Designing a minibinder against YrdA

The site on protein YrdA poses a problem of mixed chemistry. Short strands and loops place nonpolar side chains close to aspartates, glutamates and arginines, so a binder has to cover the greasy patches while giving nearby charges either a partner or access to water. The starting design is a helical minibinder of 63 residues that meets this surface with its second and third helices.

Target sequence: MSANLRPYKDLFPQTGQRVMIDATSVAIGDVRMADDVSIWPLVAIRGDVNYVAIGARTNIQDGSVLHVTHKSSSNPQGNPLIIGEEVTVGHKVMLHGCTIGNRVLVGMGSILLDGVVVEDDVMIGAGSLVPQNKRLESGYLYFGNPVKQIRPLTEAERAGLLYSANNYVKWKNDYLDQENHTQP

Starting binder sequence: GMTLEELLEAIKTMSLEEKRELKEELFAALRHGENYSKKQQEDILQALQEVRRTIVEDVMNGQ

This is the structural model for those sequences.
Amino acid sequence: MSANLRPYKDLFPQTGQRVMIDATSVAIGDVRMADDVSIWPLVAIRGDVNYVAIGARTNIQDGSVLHVTHKSSSNPQGNPLIIGEEVTVGHKVMLHGCTIGNRVLVGMGSILLDGVVVEDDVMIGAGSLVPQNKRLESGYLYFGNPVKQIRPLTEAERAGLLYSANNYVKWKNDYLDQENHTQP
Amino acid sequence: GMTLEELLEAIKTMSLEEKRELKEELFAALRHGENYSKKQQEDILQALQEVRRTIVEDVMNGQ
């Protein structure tokens, strides 16, 4: 184990099988990561004032920050951070208290704010801002600050969502195999 | 019909397949949120979050 996993009170991160977490990344508290999830270098995930759940075969790329929304009188449940299966979260993405479906590409440098809901099969262009409580409909490309619905995804782009996730599973397996090869 | 509390309780006993179907229904409901009050929309979101959370847990446990 080369990851920095830490408790928050009595809550500790939980992982499924074949999960890769880079040694430079940190996960704190109630963070649940299903099978074949990969956490790339310099990622911060904090499940302290609410929980984080990450679905199978999802990759969280370098420099991304994942946090949650605390409970308050105006928002009694707060917002957990929930990420679906086969999601690609690009480099340096900020995810804060949002709900993301399956087969989503979050372009590098994007910001998704509290209460955002992204349906399955969505592409978000690099550097986009998705404002609080915005809902992104399945099958479209979204881009901008704030985001606009640009156009339907092409067949190639829809296939590319899954292709991206599968590539990262293969690449993180190389990292896991490399670690096993160098152990005594 | 079903209250939020009843739906959250029902999720506890759903199969993975049933949870995935419910997830799709809840996404569709939020897409058409103009048909619901603000409170109803918040309840639908909470149910969506819960069902997706339990899907993650089911997959972590070898589902």
């Amino acid at each position: 184990m080369s990851a920095n996993l830490r408790p928050y009170k009595d809550l500790f991160p939980q992982t499924g099988q074949r999960v890769m977490i880079d040694a430079t990344s940190v996960a704190i508290g109630d963070v649940r990561m299903a099978d074949d999830v990969s956490i790339w270098p310099l990622v911060a995930i904090r499940g302290d004032v609410n929980y984080v759940a990450i679905g199978a075969r999802t990759n969280i790329q370098d420099g991304s920050v994942l946090h949650v929304t605390h409970k308050s009188s105006s928002n009694p449940q707060g917002n957990p951070l929930i990420i679906g299966e086969e999601v690609t979260v690009g480099h340096k993405v900020m995810l804060h208290g949002c709900t993301i479906g399956n087969r989503v590409l979050v372009g590098m440098g994007s910001i998704l704010l509290d209460g955002v809901v992204v349906e399955d099969d969505v592409m978000i262009g690099a550097g986009s801002l998705v404002p609080q409580n915005k809902r992104l409909e399945s099958g479209y490309l979204y881009f901008g600050n704030p985001v606009k619905q640009i156009r339907p995804l092409t067949e190639a782009e829809r296939a590319g969502l899954l292709y991206s996730a599968n590539n990262y599973v293969k690449w993180k397996n190389d990292y896991l195999d490399q670690e096993n090869h160098t152990q005594p | 019909g079903m209250t939020l509390e009843e739906l959250l309780e029902a999720i506890k006993t759903m199969s993975l397949e049933e949870k995935r179907e419910l997830k799709e229904e809840l996404f569709a409901a939020l897409r058409h949120g103009e048909n619901y009050s603000k409170k109803q929309q918040e309840d639908i979101l909470q149910a969506l979050q819960e069902v997706r959370r339990t899907i993650v847990e089911d997959v972590m446990n070898g589902q």

All structures and outcomes described here are computed predictions, not experimental measurements. Each mutant is made from, and compared with, the best design up to that point, called the parent.

1. The change p.Leu48Gln is strongly disfavored by the calculation. In the parent, Leu48 on helix 3 rests against Thr99 in a target loop. Glutamine is of similar size but ends in a polar amide, and the mutant cannot be placed on the target with confidence. The position probably needs a nonpolar side chain, whether to cover Thr99 or to support the binder's own fold. Leu48 stays.

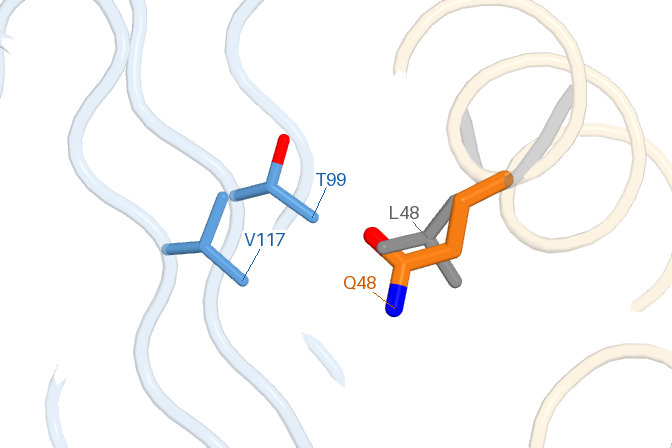
The p.Leu48Gln mutant laid onto the parent's pose near target Thr99 and Val117, with the old side chain in gray, the new one in orange and target residues in blue. These views use one predicted model apiece and draw its polar contacts as dashes; the text counts only contacts that most of the models share.

2. With p.Leu30Ile, the design comes out far behind in the prediction. Leu30 on helix 2 lies against the target's Arg135, whereas the isoleucine mutant has no reliable bound arrangement. The two side chains are equally large and both nonpolar, which points to shape. Isoleucine branches next to the backbone, and may fit this space or the helix less comfortably. The change is dropped.

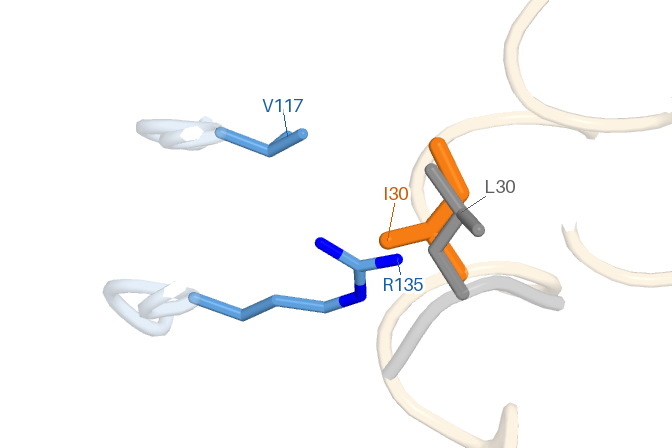
The p.Leu30Ile change, shown with target Val117 and Arg135.

3. The change p.Val59Met is predicted to improve binding greatly. Val59, near the end of helix 3, touches the target's Ala34. Methionine lies against target Ala56 instead, and its backbone forms a hydrogen bond with the backbone of target Asp35. The longer, flexible side chain may let this end of the helix settle against the loops. Since the new hydrogen bond involves only main-chain atoms, methionine's part in it would be indirect. This mutant becomes the parent.

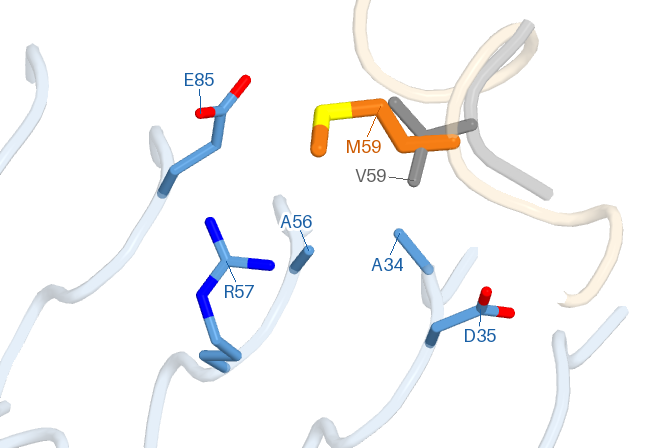
Binder position 59 in p.Val59Met, among target Ala34, Asp35, Ala56, Arg57 and Glu85.

4. By the model, p.Leu45Lys is much less likely to bind. Leu45 on helix 3 only grazes the target's Asn79, Thr99 and Val117, yet with lysine there the calculation finds no convincing complex. Such light contacts do not explain so large an effect, though a charge may be awkward to accommodate here in this parent. Leucine is retained.

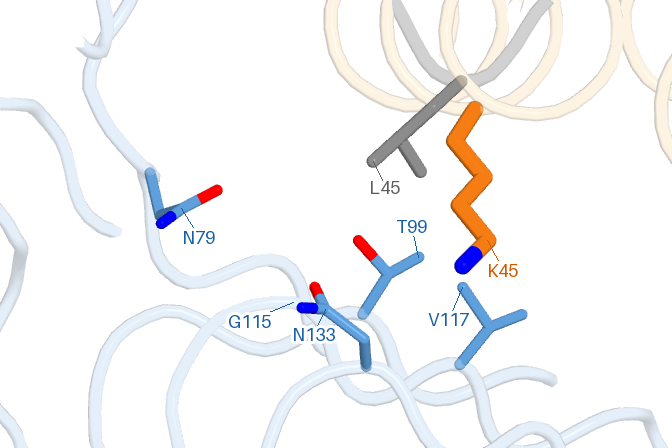
The p.Leu45Lys change, with target Asn79, Thr99, Gly115, Val117 and Asn133.

5. The change p.Lys23Leu is expected to hurt binding. Lys23 on helix 2 forms a salt bridge with the target's Asp120, while leucine makes no lasting contact with the target. The binder's Arg52 picks up a salt bridge to Asp120 in the mutant, but this apparently does not make up the loss. A positive side chain seems to suit this acidic loop better than a hydrocarbon, and Lys23 is kept.

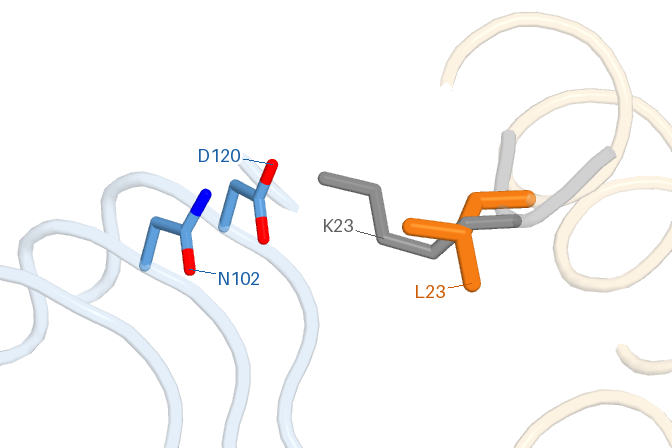
Binder position 23 in p.Lys23Leu, beside target Asn102 and Asp120.

6. The calculation weighs heavily against p.Arg31Lys. Arg31 on helix 2 makes a salt bridge with target Glu119 and lies along target Glu137. Lysine preserves the charge, but the mutant's position on the target becomes uncertain. Charge alone therefore seems insufficient: arginine reaches farther, and its flat guanidinium group can donate hydrogen bonds over a wider span than lysine's amine. The parent is unchanged.

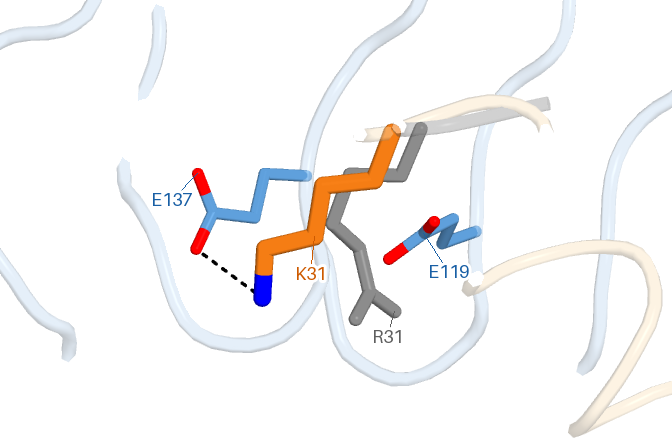
The p.Arg31Lys change, shown with target Glu119 and Glu137.

7. Made together, p.Glu24Gln and p.Glu42Gln come out ahead in the prediction. In the parent, Glu24 on helix 2 puts a negative charge close to the target's Asp120. Glutamine is neutral with nearly the same shape, and it forms a hydrogen bond to that aspartate. Position 42 on helix 3 has no persistent target contact either way, and the binder's Gln49 gains a hydrogen bond to target Asn79. Relief of repulsion at position 24 is a plausible cause, but neither change is tested alone, so the credit cannot be assigned. Both are carried forward.

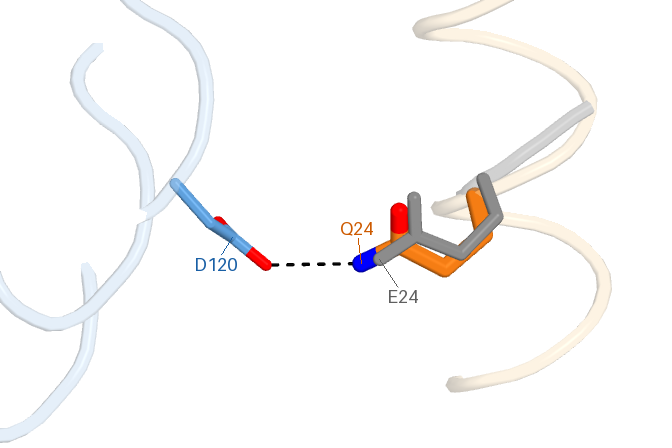
The p.Glu24Gln change next to target Asp120.

8. Tried on this new parent, p.Leu45Lys is strongly disfavored by the calculation. Leucine still just brushes target Asn79, Thr99 and Val117, and the lysine mutant again lacks a trustworthy placement. The two new glutamines do not make the charge acceptable, and the contacts still offer little explanation. Leu45 remains.

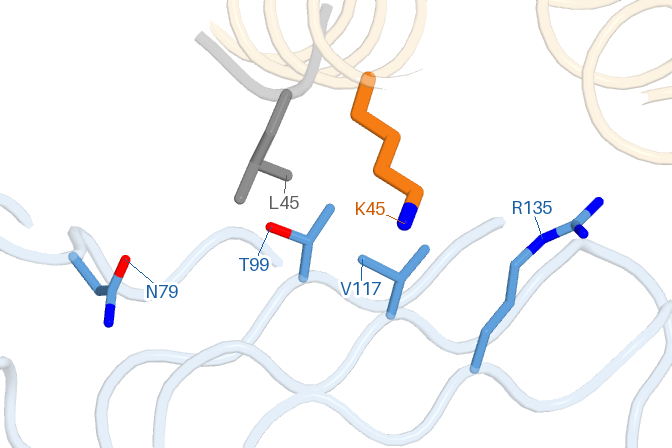
Binder position 45 in p.Leu45Lys, with target Asn79, Thr99, Val117 and Arg135.

9. The change p.Val56Ile leaves predicted binding about the same. Val56 on helix 3 sits on the target's strand residues Arg32, Ala53 and Ile54. Isoleucine keeps Ala53 and Ile54 but trades Arg32 for target Gly55. Elsewhere, binder Leu30 loses contact with target Val117, and binder Met59 with target Ala56. The extra carbon seems to fit at the price of small shifts, with no net benefit, so valine stays.

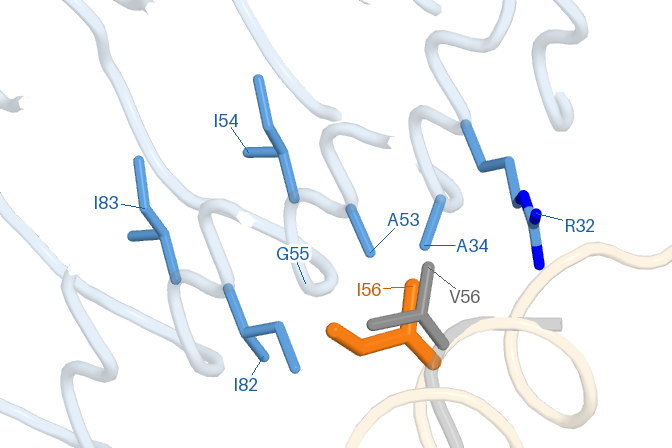
The p.Val56Ile change, surrounded by target Arg32, Ala34, Ala53, Ile54, Gly55, Ile82 and Ile83.

10. With p.Arg53Met, the design comes out level with the parent in the prediction. Arg53 on helix 3 lies against target Arg32 and Tyr51, despite sharing a positive charge with the former. Methionine keeps the packing and removes the like-charge pairing, while the binder's Glu57 no longer packs against Arg32. The repulsion may cost little because Glu57 offsets it with a salt bridge to Arg32, leaving the long nonpolar stretch common to both side chains as the useful part. The change is not adopted.

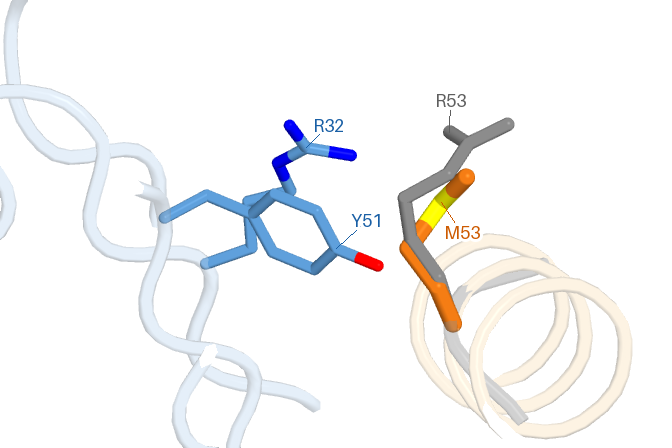
Binder position 53 in p.Arg53Met, against target Arg32 and Tyr51.

11. The change p.Phe27Ser is predicted to impair binding severely. The ring of Phe27 on helix 2 covers target Gly101, Val117 and Glu119, and the small, polar serine holds on to none of them. Helix 3 is affected too: binder Leu48 leaves target Thr99, and binder Arg52 loses its hydrogen bond to target Asn102. Glycine leaves room for a broad ring to approach the target backbone, and filling that space probably helps seat both helices. Phe27 is kept.

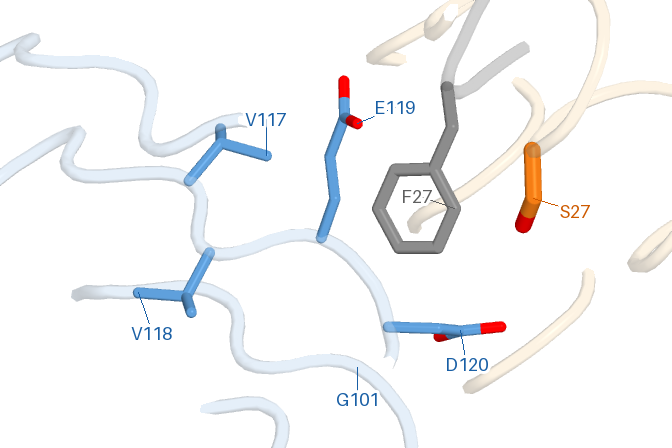
The p.Phe27Ser change, with target Gly101, Val117, Val118, Glu119 and Asp120.

12. The change p.Arg52Met is expected to help binding. Arg52 on helix 3 packs against target Ile82 and Gly101, and forms hydrogen bonds to target Asn102 and the backbone of Ile100. Methionine gives up those bonds and rests on target Ile82 and Thr99, while binder Leu30 loses its contact with target Val117. A likely reading is that arginine's hydrogen bonds do not repay the cost of drawing its charge out of water, whereas methionine suits the nonpolar surface of Ile82. This mutant becomes the parent.

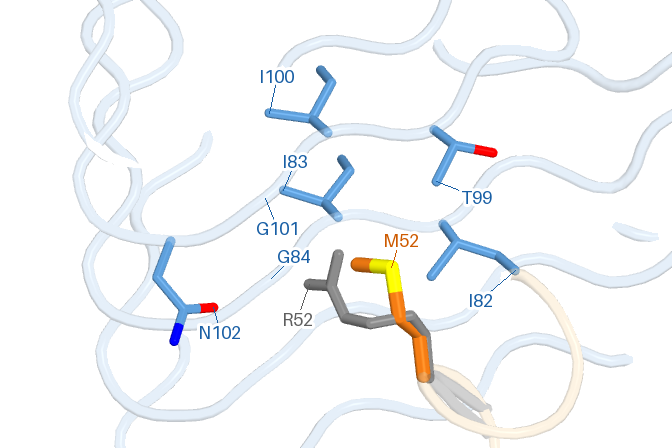
Binder position 52 in p.Arg52Met, among target Ile82, Ile83, Gly84, Thr99, Ile100, Gly101 and Asn102.

13. By the model, p.Gln49Glu is about as likely to bind as the parent. Gln49 on helix 3 forms a hydrogen bond to target Asn79 and lies against Pro80 and Ile82. Glutamate keeps the packing but loses the bond. Meanwhile binder Leu48 reaches target Val117, binder Val56 reaches target Gly55, and binder Asn61 gains a backbone hydrogen bond to target Asp35. These gains may balance the loss, or the bond to Asn79 may simply matter little. Glutamine stays.

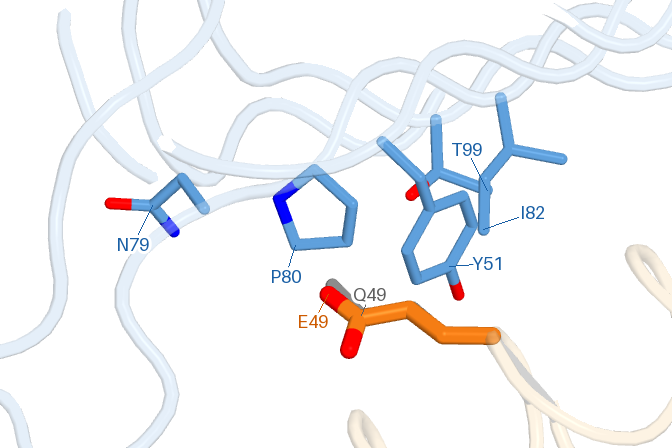
The p.Gln49Glu change, with target Tyr51, Asn79, Pro80, Ile82 and Thr99.

14. The calculation neither favors nor disfavors p.Met59Lys. Like methionine, lysine packs against target Ala56 and keeps the backbone hydrogen bond to Asp35. Its charge forms a salt bridge with target Glu85 but also sits near target Arg57, and the binder's Arg20 loses its own bridge to Glu85. The electrostatic effects appear to cancel. Taken with the earlier valine, this suggests that the position benefits from a long, unbranched side chain, charged or not. Met59 is retained.

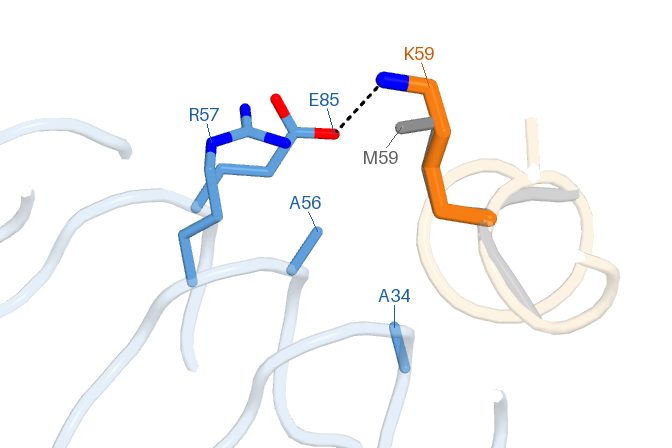
Binder position 59 in p.Met59Lys, near target Ala34, Ala56, Arg57 and Glu85.

15. On the parent carrying Met52, p.Leu45Lys is expected to make little difference. In place of leucine's faint contacts with target Asn79, Thr99 and Val117, lysine forms a hydrogen bond to the backbone of target Gly115. Binder Leu30 regains target Val117, but binder Leu48 leaves target Thr99 and binder Gln49 loses its bond to target Asn79. This parent differs from that of mutant 8 only by p.Arg52Met, so removing a positive charge from the same helix face may make room for another, or the interface may just be sturdier. Lysine still brings no gain and is not kept.

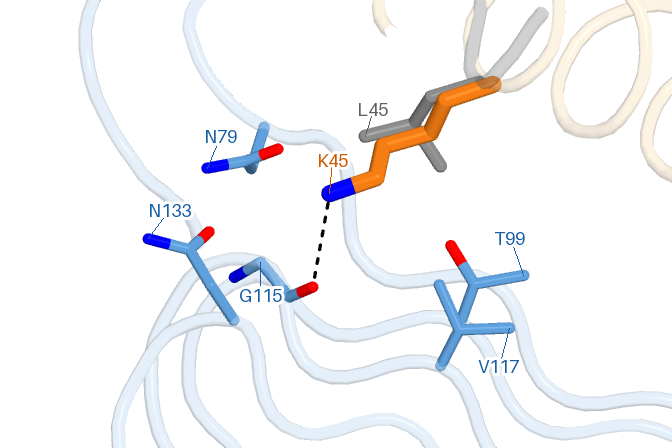
The p.Leu45Lys change, shown with target Asn79, Thr99, Gly115, Val117 and Asn133.

The best design overall is mutant 12, which carries p.Glu24Gln, p.Glu42Gln, p.Arg52Met and p.Val59Met. It comes out far ahead of the starting design in the prediction, and its interface is modelled with confidence.

Final binder sequence: GMTLEELLEAIKTMSLEEKRELKQELFAALRHGENYSKKQQQDILQALQEVMRTIVEDMMNGQ

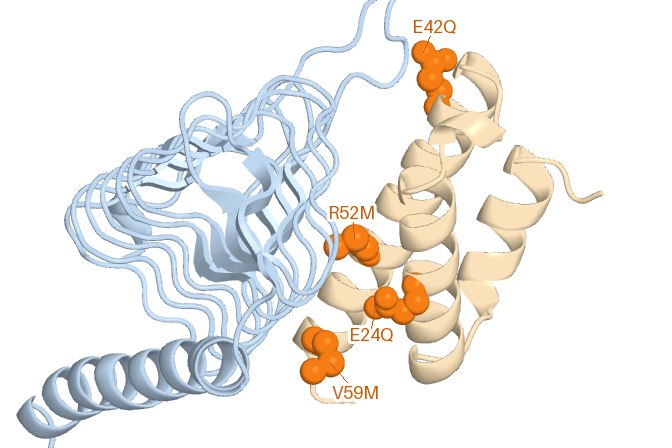
The whole final complex, with the target in pale blue, the binder in pale orange and the side chains that differ from the start as orange spheres.

For this target, the predictions favor a nonpolar center with well-matched polar groups around it. The center calls for a large ring at binder position 27 over target Gly101 and Val117, leucine at 48 against target Thr99, and methionine rather than arginine at 52 against target Ile82. Position 30 prefers leucine to isoleucine, even though it has no firm target contact in the final model. Valine or isoleucine serves at 56, and a long, unbranched side chain at 59 goes with a backbone hydrogen bond to target Asp35. Binder Arg20, Glu57 and Met60 also contact the target, but are never varied.

Along the target's acidic loop, the predictions favor binder Arg31 facing Glu119 and binder Lys23 facing Asp120. A neutral amide at 24 also appears suitable, although it is only tested together with Gln42. Binder positions 49 and 53 tolerate the substitutions tried, which preserve their packing. The things to avoid are a small polar residue at 27, a polar one at 48, and the assumption that similar residues are interchangeable at 30 and 31. Lysine at 45 is at best neutral, and is strongly disfavored in the designs that still carry Arg52.